Student: How does a binder grip a surface that mixes many acidic side chains with exposed greasy ones? Our target is a PD(D/E)XK endonuclease domain-containing protein from Bacteroidota, and the binder is an 82-residue minibinder.

Target: MNNQFPNEHLYFGKAGHLFVMSEFLLRGWNVAIPEVDVGDDIFVVKDFNGELVRVQVKTSKAIYLKNGGYTAQFKLSLKQLRDSIKEVSYVLVVREIENWNQPIIIDQETLLGLYENQSSGSEYKDNLTLRLTFKNGKVTNKQIDLTEYQNNFEDFIIF

Starting binder: SALRAIERKLQVLERLLQKLIRVKRRGGRGTKAVQKKIKQEFIEAWLSFKRQMRASRRYVSLSDKRRAARRAKRLFRALRRN

Here is the predicted structure of the unmutated complex.
Amino acid sequence: MNNQFPNEHLYFGKAGHLFVMSEFLLRGWNVAIPEVDVGDDIFVVKDFNGELVRVQVKTSKAIYLKNGGYTAQFKLSLKQLRDSIKEVSYVLVVREIENWNQPIIIDQETLLGLYENQSSGSEYKDNLTLRLTFKNGKVTNKQIDLTEYQNNFEDFIIF
Amino acid sequence: SALRAIERKLQVLERLLQKLIRVKRRGGRGTKAVQKKIKQEFIEAWLSFKRQMRASRRYVSLSDKRRAARRAKRLFRALRRN
């Protein structure tokens, strides 16, 4: 069953946004939704210095593997990834059967570098497709280990 | 110190960027493979720098870490232009 009701994909995306906002709130950062949708999903305010960070939230559903673990696919705008003026941090979340997984938090520069210089992901039209595998306590894309970005809120404080 | 370790990682990024710029200025046949290798080395150094920043935890002030991050981002943006 692909859609249980109209616009299900929009509600799923918003649910992921709200989950990520909750995770930031639990860690003491204020959150906001932009009034005008120009491609920023949420704003996160670092209360300790008042800095506002643009965050792009991508959601996907888990596709379970026969031998354990699951995969999830994310589609990112290459235009946004390459935008040197409007920097964003990416948060990737996967909906498991009854819960959201631990978010993957990765800055724009790192993701761009992994794509352009180490062949992370695949390009199709104007999008970068990332297929992540979650198995045996690791997160990988192709041969690239991304486990260190799982629940990596400490990098978010610095960068 | 932890701050000096961060500064050493920044110096690696700067040296790799300067190396890329010098190779691009020379130009000529065959320099594209060398440029690609330097860019790959830069990304590896960038990841090492971020790991060093995480390892510093509270031993380096937030102000110093943010200054280092701004400098590193400027180097990354310069790499993208080359």

Tutor: It must accommodate both charge and grease, here using its second and third helices. All the structures and binding effects we discuss are computer predictions, not measurements. Each round edits the best binder so far, the reference.

Student: Would the variant with Lys39 to Ala, Phe49 to Tyr and Ala69 to Val be predicted to bind less well than the start?

Tutor: No, better, and it becomes the reference. Position 39 still only grazes the target's Asn117. Tyr49 and Val69 both give up contact with the target's Phe159, though Val69 keeps Ile158. The binder's Lys73 gains a salt bridge to Glu109, while its Lys50 loses several contacts. None of this clearly explains the gain, and no single edit can take credit.

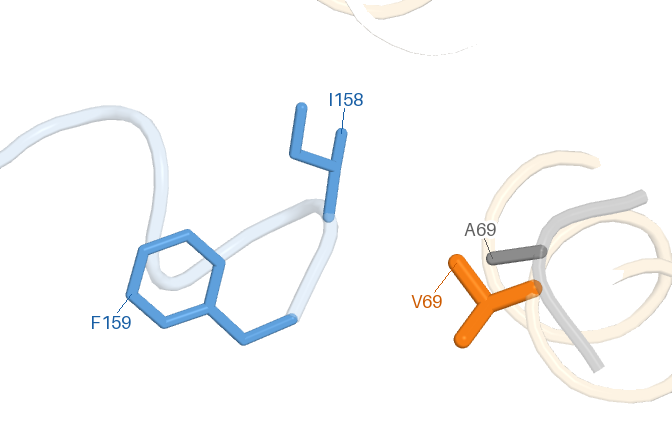
Ala69 to Val beside Ile158 and Phe159, with the old side chain gray, the new one orange and target residues blue. Only one of the repeated predictions is pictured each time, with dashes for its possible hydrogen bonds; the discussion ignores those that don't recur across predictions.

Student: Should I prioritize Lys65 to Leu, in the third helix?

Tutor: Yes, predicted binding rises, so it is carried forward. Lysine rested against the target's Ile157, whereas leucine only brushes Ile157 and Ile158. Nearby, the binder's Arg57 gains contacts with Asp155 and Ile157, and its Leu62 with Phe48. An uncharged side chain may suit this greasy patch and let its neighbors settle.

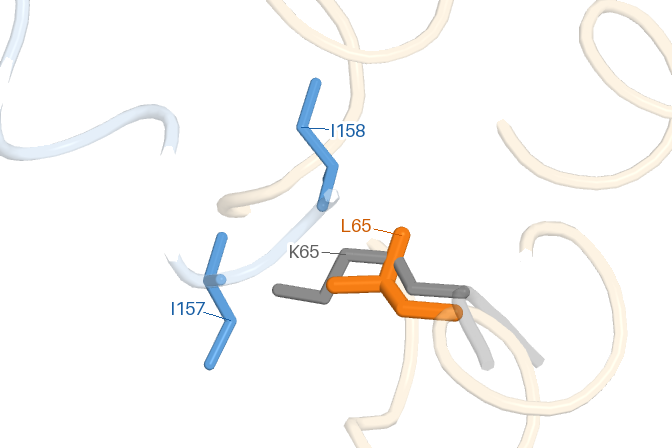
Lys65 to Leu, with the target's Ile157 and Ile158.

Student: Is predicted binding diminished with Leu65 to Val, Phe76 to Lys and Arg77 to Glu?

Tutor: Yes, greatly, and no reliable pose emerges. In the reference, Phe76 lies against the target's Glu109, and Arg77 touches Ser84 and pairs with Glu87. Reversing that charge could cause repulsion, but the three edits cannot be separated.

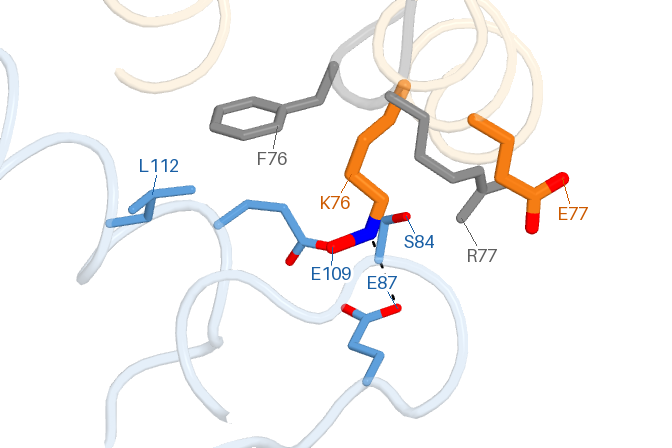
Phe76 to Lys and Arg77 to Glu, with the target's Ser84, Glu87, Glu109 and Leu112.

Student: Could you tell me whether Arg54 to Asn, Arg57 to Met and Arg66 to Lys together are expected to bind more tightly or more loosely?

Tutor: Far more loosely. Position 54 loses salt bridges to the target's Glu148 and Asp155. Met57 still lies against Glu154 and Ile157 but cannot pair with Glu154 or Asp155. Lys66 preserves the bridge to Glu51, so I suspect the two lost charges on the second helix.

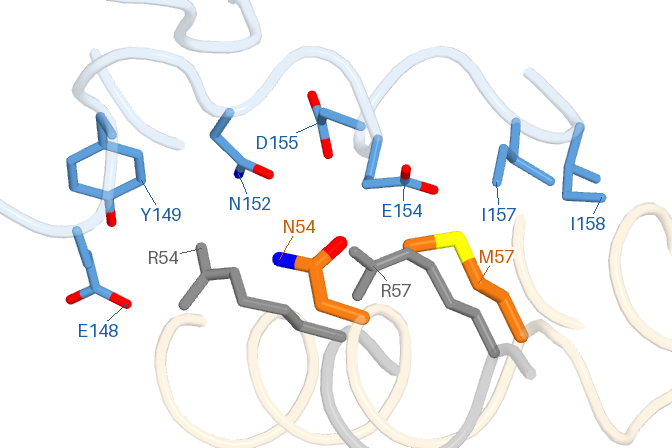
Arg54 to Asn and Arg57 to Met, with the target's Glu148, Glu154, Asp155 and Ile157.

Student: Sort Leu62 to Ile into a predicted bin: stronger, weaker or no change.

Tutor: No real change, so the reference stays. Isoleucine keeps the third helix's contact with the target's Phe48 and lets go of Ile157, which suggests that this second contact is dispensable.

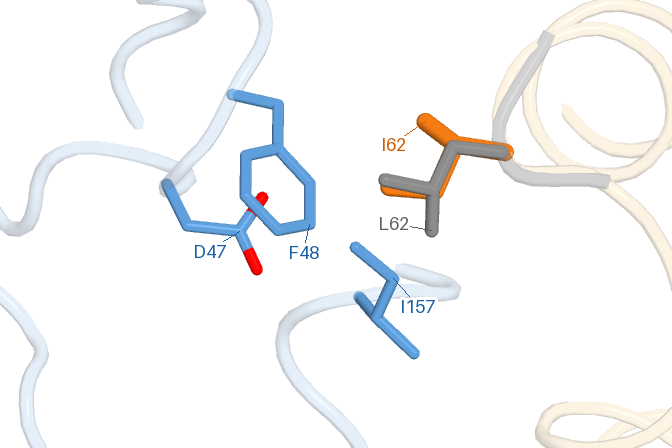
Leu62 to Ile, with the target's Phe48 and Ile157.

Student: Suppose Arg54 to Lys, Arg57 to Asn and Phe76 to Asp were present. Would the predicted binder be poorer?

Tutor: Yes, far poorer, with no trustworthy pose. Lys54 stays positive, but Asn57 lacks the charge that paired with the target's Glu154 and Asp155, and Asp76 puts an acid where a ring met Glu109. Any of them could contribute.

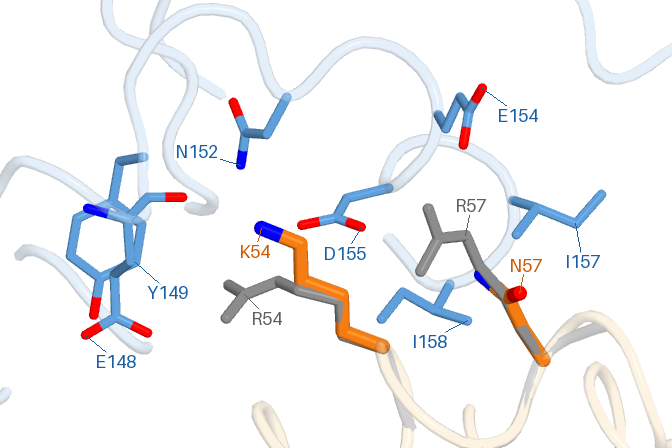
Arg54 to Lys and Arg57 to Asn laid onto the earlier pose, with the target's Glu148, Glu154 and Asp155.

Student: Would Met53 to Val, in the second helix, be expected to bind less well?

Tutor: Yes, much less well. Valine still touches the target's Ile158, but the binder's Lys50 loses its hydrogen bond to that residue's backbone, its Arg58 loses Glu154, and its Leu62 loses Ile157. Perhaps long, flexible methionine seats this region in a way that short, branched valine cannot.

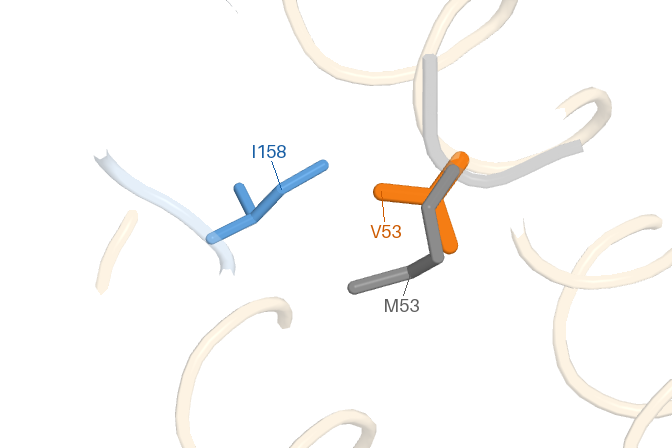
Met53 to Val, with the target's Ile158.

Student: Should I prioritize the combination of Arg57 to Glu, Phe76 to Met and Arg80 to Lys?

Tutor: No, predicted binding falls steeply, and the pose becomes uncertain. Glu57 would face the target's acidic Glu154 and Asp155, a plausible cause. However, the edits also replace the ring on Glu109 and the arginine that met Leu112 and Glu116.

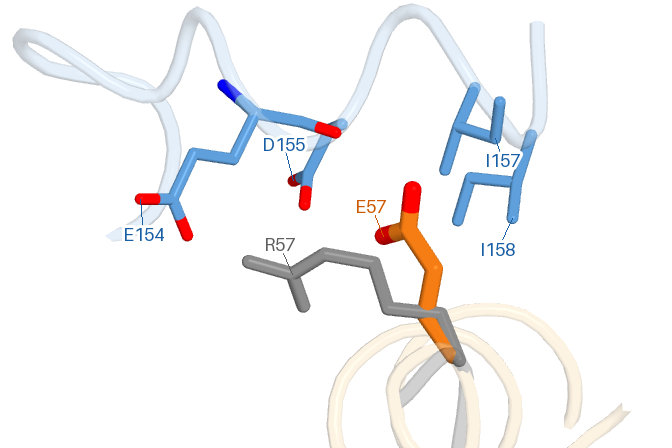
Arg57 to Glu laid onto the earlier pose, with the target's Glu154, Asp155 and Ile157.

Student: Is modelled binding diminished by Ala39 to Arg?

Tutor: No, it is about the same, and alanine stays. Either side chain merely skims the target's Asn117, so this second-helix position seems peripheral.

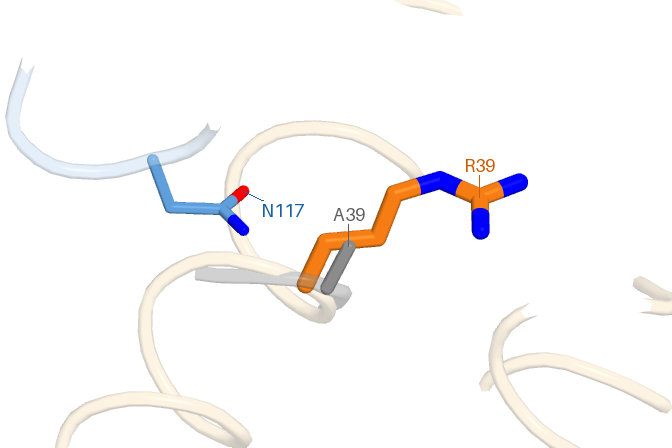
Ala39 to Arg, with the target's Asn117.

Student: Would you tell me whether Lys50 to Ile is expected to bind more tightly or more loosely?

Tutor: More loosely. Lysine forms a salt bridge with the target's Asp107 and a hydrogen bond to the Ile158 backbone. Isoleucine can make neither, and new contacts from the binder's Glu44 and Trp46 apparently fail to compensate.

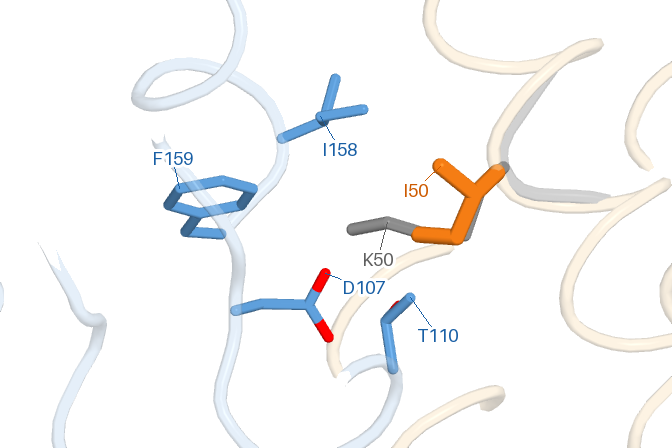
Lys50 to Ile, with the target's Asp107, Thr110 and Ile158.

Student: Which predicted bin takes Met53 to Ser: stronger, weaker or no change?

Tutor: Weaker. Serine hardly reaches the target's Ile158, and the binder's Arg58 again loses Glu154. Both shorter replacements suffer, suggesting that reach matters, though the contacts do not explain why valine fares worse.

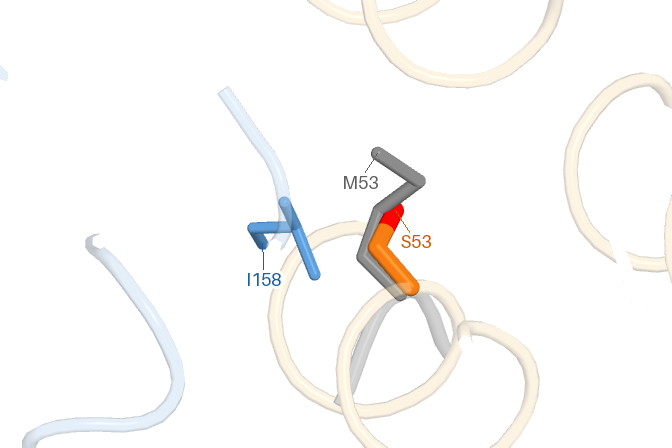
Met53 to Ser, with the target's Ile158.

Student: Suppose we had Met53 to Tyr, Arg54 to Glu and Arg57 to Tyr. Would predicted binding be poorer?

Tutor: Yes, far poorer, without a dependable pose. The methionine on the target's Ile158 and both arginines go at once, and Glu54 would confront Glu148 and Asp155. Repulsion is plausible, but the blame cannot be apportioned.

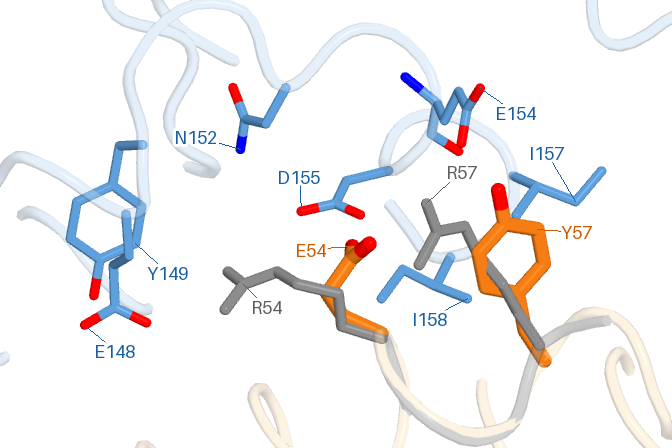
Arg54 to Glu and Arg57 to Tyr laid onto the earlier pose, with the target's Glu148, Glu154 and Asp155.

Student: Would Lys50 to Phe be predicted to bind less well?

Tutor: Yes, by a wide margin. The ring lies against the target's Asp155, Ile158 and Phe159, but the Asp107 bridge and the backbone hydrogen bond disappear. As with isoleucine, grease seems a poor substitute for charge among these acids.

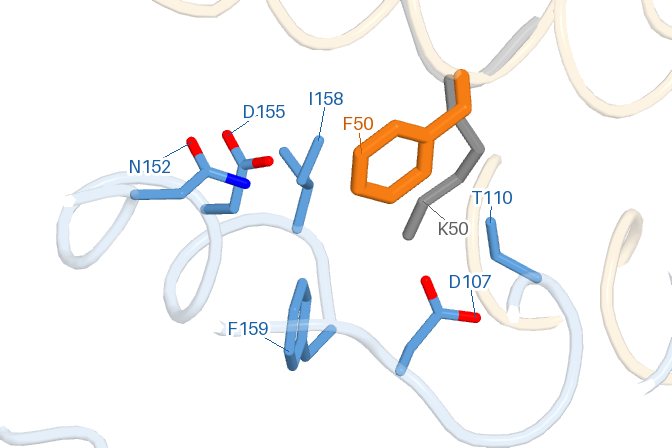
Lys50 to Phe, with the target's Asp107, Asp155, Ile158 and Phe159.

Student: Should I prioritize Ile43 to Phe, also in the second helix?

Tutor: Yes, predicted binding rises, making this the reference. Isoleucine covered the target's Gly113 and Asn117, and phenylalanine also reaches Leu114 and Gln118. Glycine has no side chain, which probably leaves room for a ring against that helix. The gain comes even though the binder's Lys50 loses its backbone hydrogen bond.

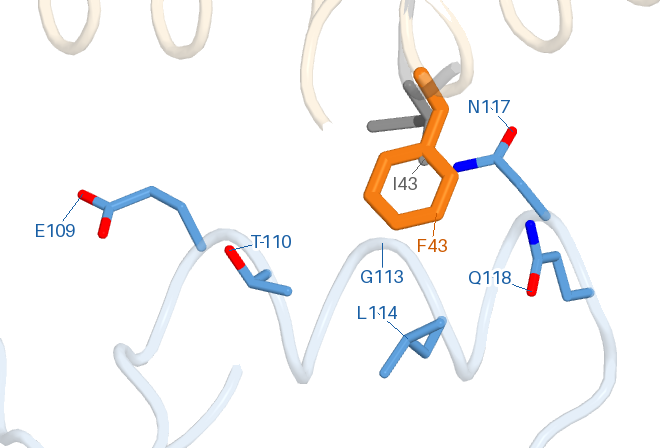
Ile43 to Phe, with the target's Gly113, Leu114, Asn117 and Gln118.

Student: Is predicted binding diminished by Arg54 to Asn alone?

Tutor: Yes, so arginine stays. Short, neutral asparagine only grazes the target's Asn152 and Asp155, giving up the bridges to Glu148 and Asp155. The drop is milder than in the earlier triple containing this edit, hinting that its companions also cost something.

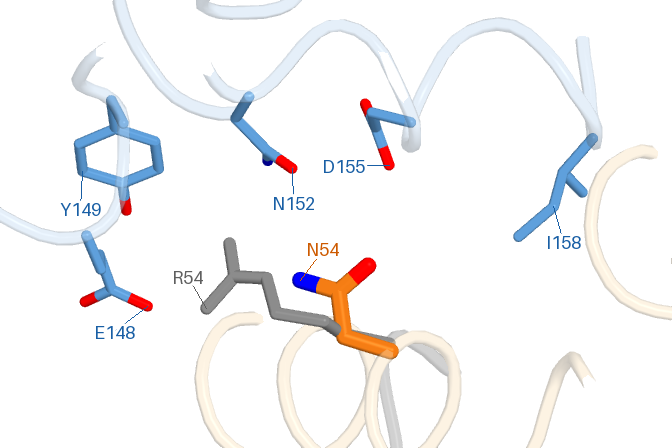
Arg54 to Asn, with the target's Glu148, Asn152 and Asp155.

Student: Which design comes out best overall?

Tutor: The one carrying Ala39, Phe43, Tyr49, Leu65 and Val69. It is predicted to bind far better than the start, with a confidently modelled interface.

Final binder: SALRAIERKLQVLERLLQKLIRVKRRGGRGTKAVQKKIAQEFFEAWLSYKRQMRASRRYVSLSDLRRAVRRAKRLFRALRRN

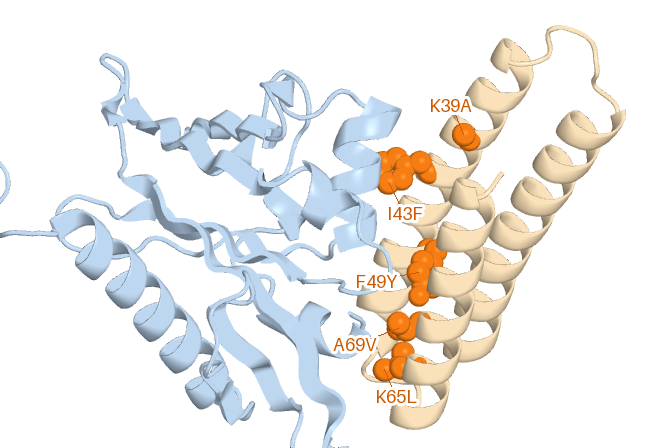
The final complex, with the target pale blue, the binder pale orange and side chains that differ from the start as orange spheres.

Student: So what does this target want?

Tutor: The predictions favor long, positive side chains facing its acids, especially the binder's Lys50 at Asp107 and Arg54 at Glu148 and Asp155. Arg57, facing Glu154 and Asp155, probably belongs with them, though it changes only in combinations, as do Phe76, Arg77 and Arg80.

They also favor an aromatic ring at binder position 43 over the target's Gly113, and methionine at 53 and leucine at 65 beside its Ile158. Positions 39 and 62 tolerate the swaps tried. The predictions argue against greasy replacements at 50, short side chains at 53, a neutral one at 54 and, more tentatively, acids facing the target's own.